Side-chain swaps in an antibody against a Microgenomates nuclease-like domain

The target is a Phage-Barnase-EndoU-ColicinE5/D-RelE like nuclease 2 domain-containing protein from the Microgenomates group, possibly just one domain of it: MLLAKVISKNKVTIRLTHERWYHISSSHLEIDPDDYKSVMNTVANPDIILKGDQGELLAVRKKAGKKVWIVVPYKELGKVDGFVLTAYLTTDSSWLFKKEIIWNRE

The starting binder is an antibody Fv: VH: DVKLVESGGGLVKLGGSLKLSCAASGFTSKYYNESWVRQTPEKRLELVATIFYLKNATYHPDTMKGRFTISRDNAKNTLYLQMSSLKSEDTALYYCARHYVRGPMALEYWGQGTTLTVSS VL: DVVMTQTPLSLPVSLGDPASISCRSSQSQDPYDGVTYLHWYLQKPGQSPKLLIYKVSNRYSGVPDKFSGSGSGTDFTLKISRVEAEDQGVYFCSQMLNGLITFGGGTKLEIK

Binder residues carry H: or L: for the heavy or light chain, target residues have no prefix, and numbering is sequential along each chain. Nothing here is measured: every structure and binding effect is a computational prediction.

The site centres on a helical stretch from His18 to Ser27. The heavy chain also reaches Met1, Leu3, Tyr36 and the loop around Pro33, while the light chain reaches strand residue Glu56 and loop residue Leu85. Each candidate is compared with the parent, the best design so far, and replaces it only if predicted to bind better.

1. H:Lys55, in CDR-H2, packs against Leu3. Is glutamate in its place expected to increase affinity? Result: No, a decrease is expected. Glutamate packs against Tyr36 and hydrogen-bonds to it but leaves Leu3, which lysine's longer hydrocarbon stem probably suits better.

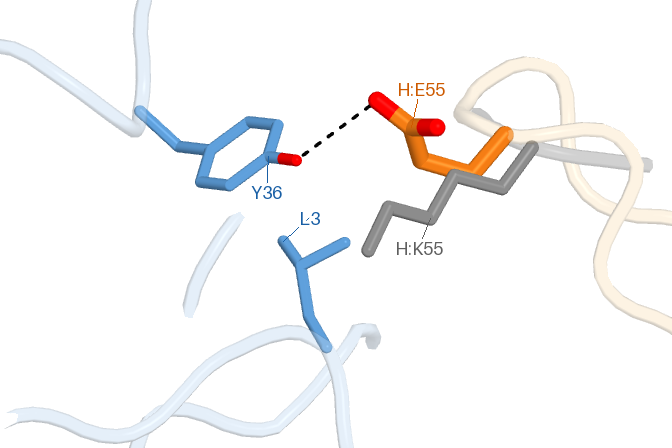
Glutamate in place of H:Lys55 near Leu3 and Tyr36, with the old side chain gray, the new one orange and target residues blue. In every panel, a dashed line is a polar contact in that particular model; the discussion ignores those that don't recur across predictions.

2. H:Tyr31, in CDR-H1, lies against Pro33 and Asp34 and hydrogen-bonds to Asp34. Does tryptophan here improve, impair or maintain binding? Result: It likely maintains binding, so the parent stays. Tryptophan also offers a flat ring and a hydrogen-bond donor, and it reproduces these contacts.

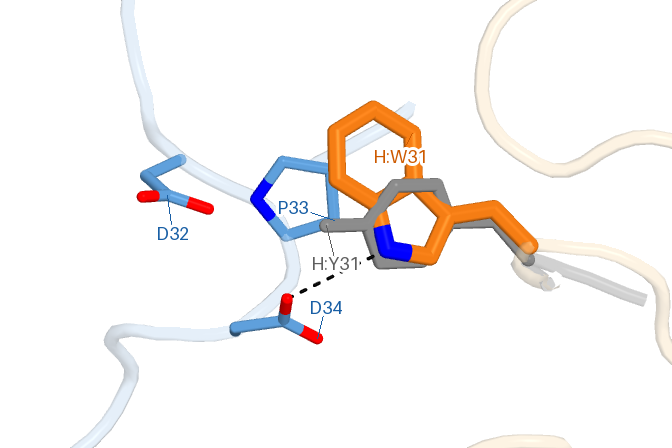
Tryptophan in place of H:Tyr31, beside Asp32, Pro33 and Asp34.

3. H:Met105, in CDR-H3, rests on Tyr22 and Ser26, while L:Gly99, in CDR-L3, only grazes Glu19. True or false: alanine in place of H:Met105 with leucine in place of L:Gly99 would cost some binding. Result: False; a gain is predicted, and both swaps carry forward. The alanine's backbone hydrogen-bonds to Tyr22, and leucine covers Met1, His18 and Glu19. Less bulk at one spot and more at the other may seat the helix better, though the credit cannot be divided.

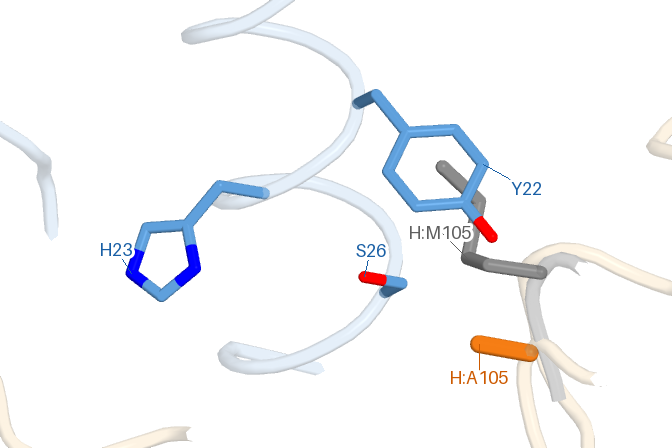
Alanine in place of H:Met105, near Tyr22, His23 and Ser26.

4. In CDR-H3, H:His99 packs against and hydrogen-bonds to Tyr22, and H:Val101 touches Ser25 and Ser26. Do lysine in place of H:His99 and proline in place of H:Val101 sacrifice binding strength? Result: Yes, predicted strength falls. Proline meets Tyr22 and Ser25 and makes a backbone hydrogen bond to Ser26. But lysine lacks histidine's bond to Tyr22, and H:Lys30 loses its salt bridge to Asp34, losses that may outweigh the gains.

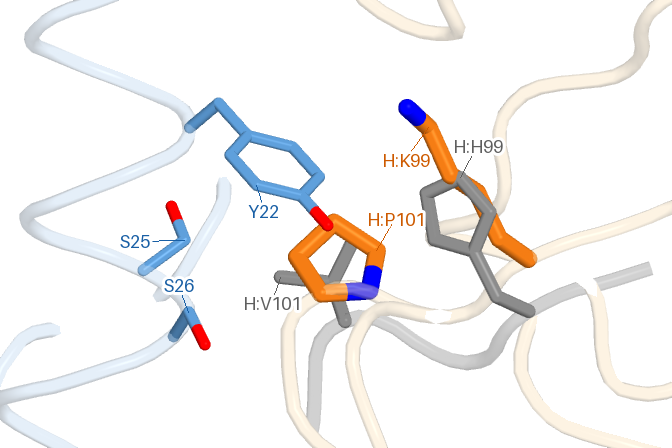
Lysine in place of H:His99 and proline in place of H:Val101, with Tyr22, Ser25 and Ser26.

5. H:His99 bonds to Tyr22, and L:Leu99 covers Met1, His18 and Glu19. Do methionine in place of H:His99 and serine in place of L:Leu99 hurt binding? Result: Yes, badly, by prediction. Methionine touches Tyr22 but supplies no hydrogen bond, and little serine only skims Glu19. Both losses plausibly matter.

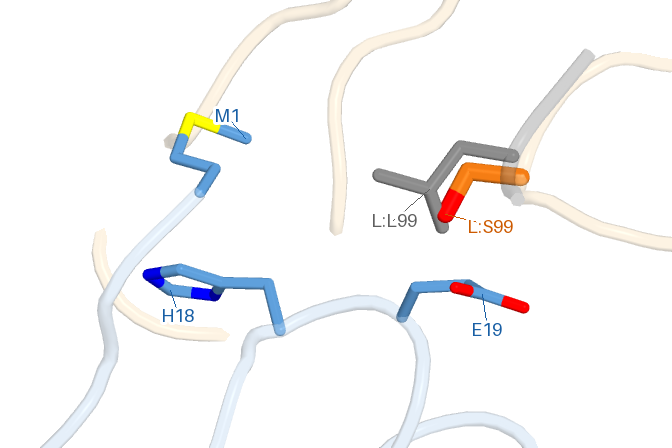
Serine in place of L:Leu99, near Met1, His18 and Glu19.

6. H:Tyr59, in CDR-H2, makes no lasting contact with the target. Is phenylalanine in its place expected to increase affinity? Result: Yes, an increase is expected, making this the parent. The ring just brushes Met1, and L:Tyr37 gains a hydrogen bond to the His23 backbone. Shedding a hydroxyl may suit a greasy methionine neighbour, but the contacts explain little.

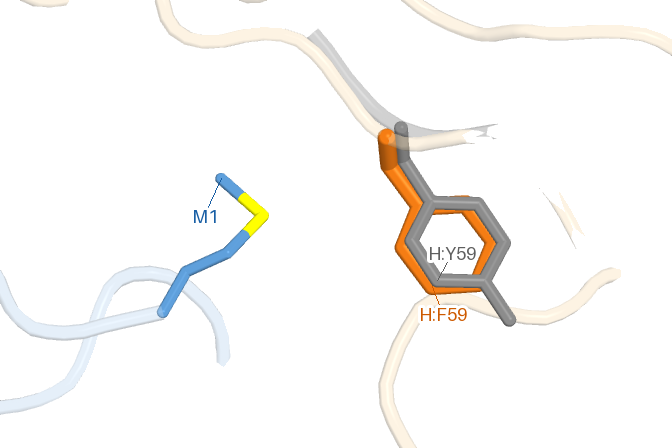
Phenylalanine in place of H:Tyr59, near Met1.

7. H:Tyr53, in CDR-H2, rests on Pro33 and hydrogen-bonds to Trp21 and the Pro33 backbone. L:Tyr32, in CDR-L1, nestles among Gln54, Glu56, Pro73, Leu85 and Thr86, hydrogen-bonding to Glu56. Do phenylalanine in place of H:Tyr53 and glutamate in place of L:Tyr32 improve, impair or maintain binding? Result: They likely impair it severely. Phenylalanine keeps the packing but neither hydrogen bond. Glutamate trades its whole pocket for a salt bridge with Arg20, apparently a poor exchange.

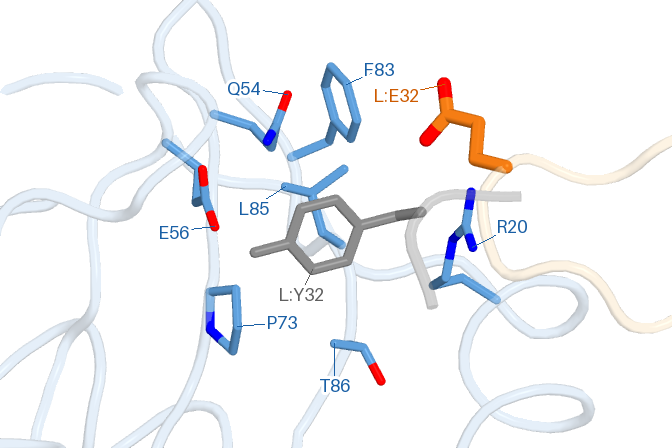
Glutamate in place of L:Tyr32, with Arg20, Gln54, Glu56, Pro73, Leu85 and Thr86.

8. H:Phe52 touches Met1, next to H:Tyr53 with its bonds to Trp21 and Pro33. True or false: leucine in place of H:Phe52 with phenylalanine in place of H:Tyr53 would cost some binding. Result: True, a loss is predicted. Leucine shifts to His18, and the tyrosine's hydrogen bonds vanish again. That suggests the hydroxyl matters, although leucine may share the blame.

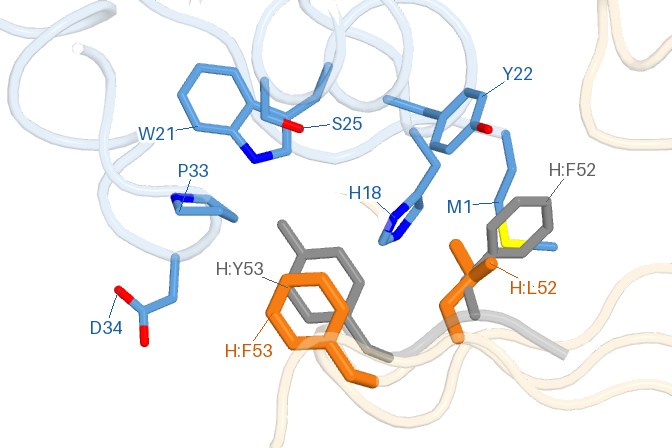
Leucine in place of H:Phe52 and phenylalanine in place of H:Tyr53, with Met1, His18, Trp21 and Pro33.

9. H:Tyr53 bridges Trp21 and Pro33, and L:Leu99 now lies on Met1 and Glu19. Do histidine in place of H:Tyr53 and lysine in place of L:Leu99 sacrifice strength? Result: Yes, predicted strength drops steeply. No reliable binding arrangement emerges, so new contacts cannot be read. Histidine may be too short to bridge, and lysine's charge may sit poorly beside Met1.

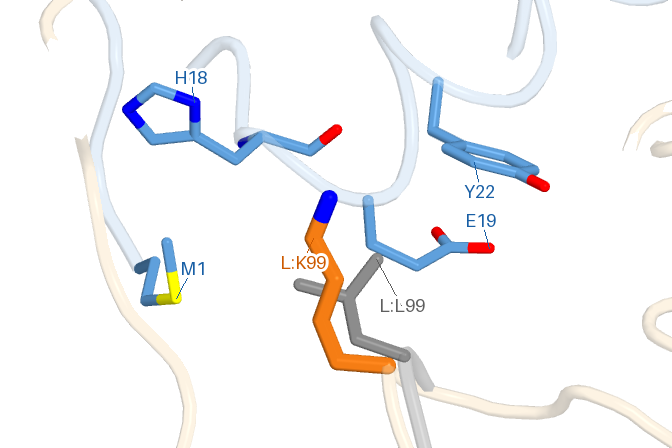
Lysine in place of L:Leu99, laid onto the parent's pose near Met1, His18, Glu19 and Tyr22.

10. H:Tyr31 contacts Pro33 and Asp34, and L:Tyr32 fills the pocket by Glu56. Do glutamate in place of H:Tyr31 and arginine in place of L:Tyr32 hurt binding? Result: Yes, the predicted damage is large. Glutamate sits near the equally negative Asp34. Arginine leaves the pocket and pairs with Glu19, but approaches positive Arg20. Repulsion and lost ring packing probably combine.

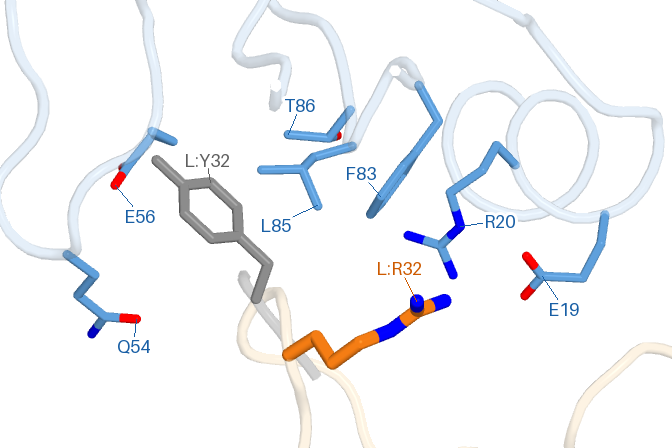
Arginine in place of L:Tyr32, with Glu19, Arg20, Glu56 and Leu85.

11. H:Lys55 now packs against Leu3 and Tyr36 and hydrogen-bonds to Tyr36. Is threonine in its place expected to increase affinity? Result: No, a decrease is expected. Threonine bonds to His18 instead. Like glutamate earlier, it gives up Leu3, suggesting that this position needs a long nonpolar stem.

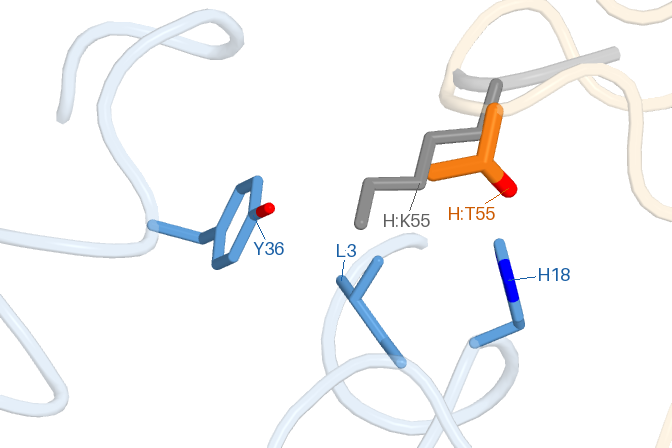
Threonine in place of H:Lys55, with Leu3, His18 and Tyr36.

12. H:Leu54, in CDR-H2, sits among Leu3, Trp21 and Tyr36, and L:Tyr32 occupies the Glu56 pocket. Do arginine in place of H:Leu54 and leucine in place of L:Tyr32 improve, impair or maintain binding? Result: They likely impair it greatly. The complex cannot be modelled with confidence, so reasons are tentative: arginine brings charge to a hydrophobic patch, and leucine cannot hydrogen-bond to Glu56.

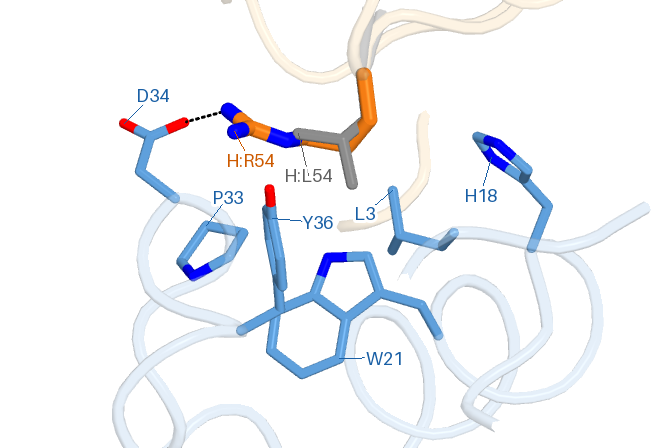
Arginine in place of H:Leu54, near Leu3, Trp21 and Tyr36.

13. H:Ala105 packs against Tyr22 and bonds to it through the backbone, while L:Tyr32 bonds to Glu56 in its pocket. True or false: glutamine in place of H:Ala105 with phenylalanine in place of L:Tyr32 would cost some binding. Result: True, a large loss is predicted. Glutamine keeps alanine's contacts and adds Ser26, while phenylalanine retains only Leu85 and Thr86. The missing hydroxyl is a suspect, but so is glutamine's bulk, since L:Tyr37 loses hydrogen bonds to His23 and Ser27.

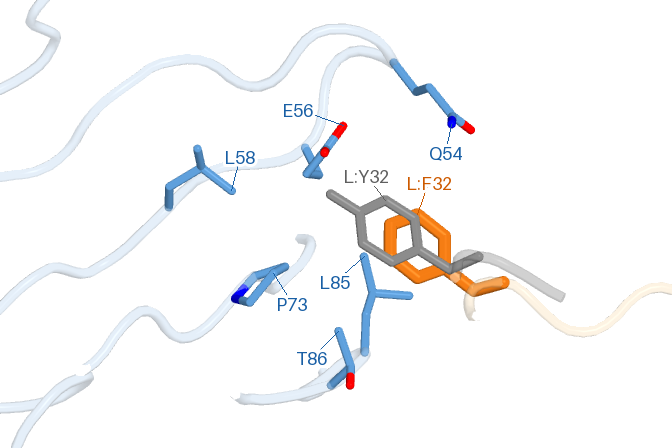
Phenylalanine in place of L:Tyr32, with Gln54, Glu56, Pro73, Leu85 and Thr86.

14. H:Tyr31 contacts Pro33 and Asp34, and H:Val101 touches Ser25. Do tryptophan in place of H:Tyr31 and methionine in place of H:Val101 sacrifice strength? Result: No, predicted strength improves, and both join the parent. Tryptophan preserves the old contacts, while methionine spans Ser25 and Tyr22. Because tryptophan alone was neutral in an earlier parent, methionine's longer reach is the likelier cause.

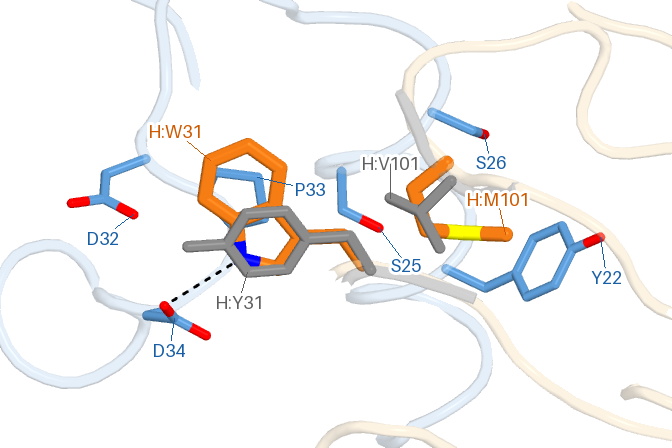
Tryptophan in place of H:Tyr31 and methionine in place of H:Val101, with Tyr22, Ser25, Pro33 and Asp34.

15. H:Met101 spans Tyr22 and Ser25, and L:Leu99 covers Met1, His18, Glu19 and Tyr22. Do isoleucine in place of H:Met101 and glycine in place of L:Leu99 hurt binding? Result: Yes, a sharp decline is predicted. Isoleucine keeps only Tyr22, and glycine scarcely reaches Glu19. Uncovering leucine's patch probably accounts for much of this, though the swaps are not separated.

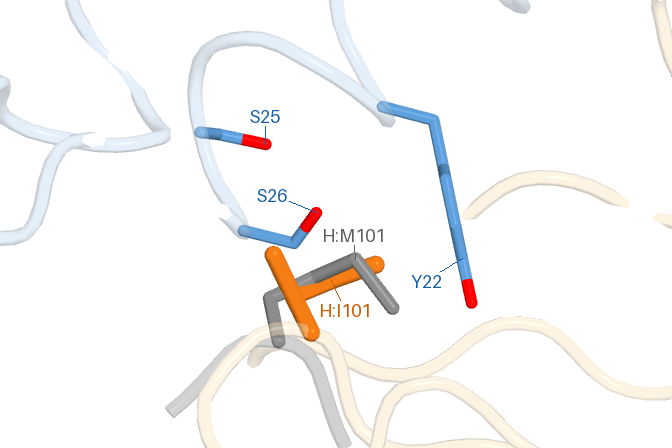
Isoleucine in place of H:Met101, near Tyr22, Ser25 and Ser26.

16. L:Asn98, in CDR-L3, makes only glancing contact with Glu19. Is isoleucine in its place expected to increase affinity? Result: No, a large decrease is expected. Isoleucine finds no stable contact, and L:Asp33 loses its hydrogen bonds to His23 and His28, although other residues gain bonds to His23. The effect seems indirect; perhaps asparagine helps shape the light-chain loops.

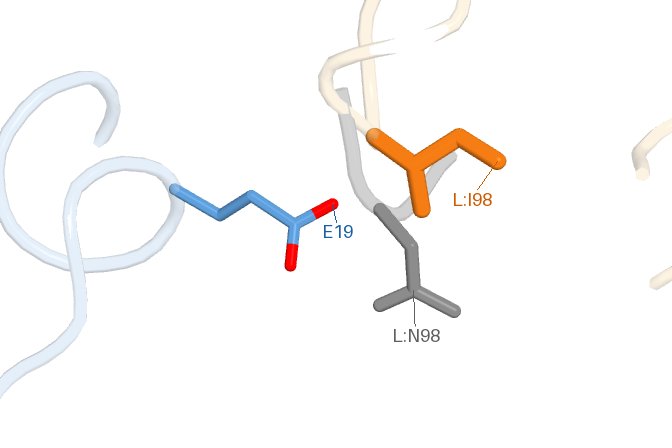
Isoleucine in place of L:Asn98, near Glu19.

17. H:Ala105 lies against Tyr22, and L:Leu99 covers Met1, His18, Glu19 and Tyr22. Do leucine in place of H:Ala105 and asparagine in place of L:Leu99 improve, impair or maintain binding? Result: They likely impair it heavily. The new leucine touches Tyr22 and Ser26 but loses the backbone bond, asparagine barely meets its neighbours, and H:Tyr53 lets go of Trp21 and Pro33. Crowding and weaker packing may together shift the interface.

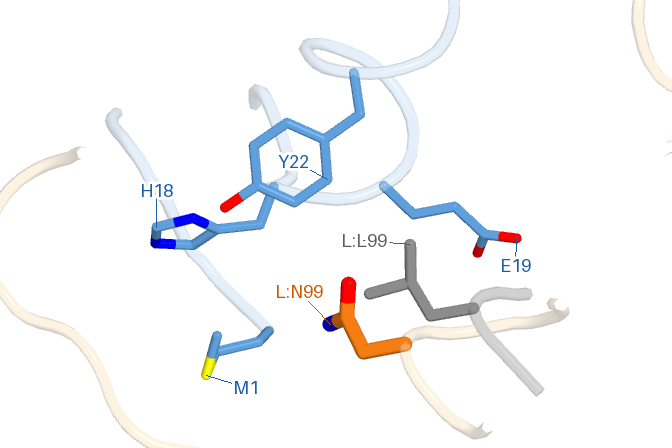
Asparagine in place of L:Leu99, with Met1, His18, Glu19 and Tyr22.

Candidate 14 is the best overall, carrying H:Trp31, H:Phe59, H:Met101, H:Ala105 and L:Leu99. Its interface is confidently modelled, and it is predicted to bind far better than the starting design: VH: DVKLVESGGGLVKLGGSLKLSCAASGFTSKWYNESWVRQTPEKRLELVATIFYLKNATFHPDTMKGRFTISRDNAKNTLYLQMSSLKSEDTALYYCARHYMRGPAALEYWGQGTTLTVSS VL: DVVMTQTPLSLPVSLGDPASISCRSSQSQDPYDGVTYLHWYLQKPGQSPKLLIYKVSNRYSGVPDKFSGSGSGTDFTLKISRVEAEDQGVYFCSQMLNLLITFGGGTKLEIK

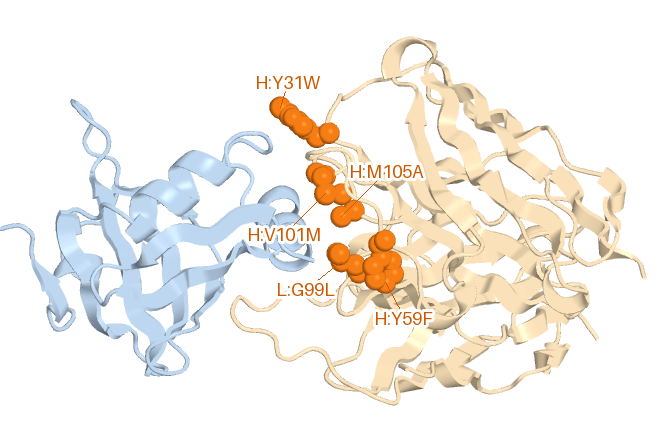
The final complex, with the target pale blue, the binder pale orange and side chains that differ from the start as orange spheres.

What does this target want? The predictions favor close packing around Tyr22: hydrogen-bonding H:His99, long and flexible H:Met101, small H:Ala105, and hydrophobic L:Leu99, which extends toward Met1 alongside H:Phe52 and H:Phe59. They favor tyrosines at H:53 and L:32, where ring and hydroxyl both make contacts, and tyrosine or tryptophan at H:31 against Pro33 and Asp34. The Leu3 and Tyr36 patch appears to suit H:Leu54 and long-stemmed H:Lys55, and L:Asn98 is best kept despite its slight contact.

The predictions argue against trading these aromatic rings for charges, adding bulk at H:105, or putting a small or polar residue at L:99. Most of those lessons come from paired swaps, so each position's share remains uncertain.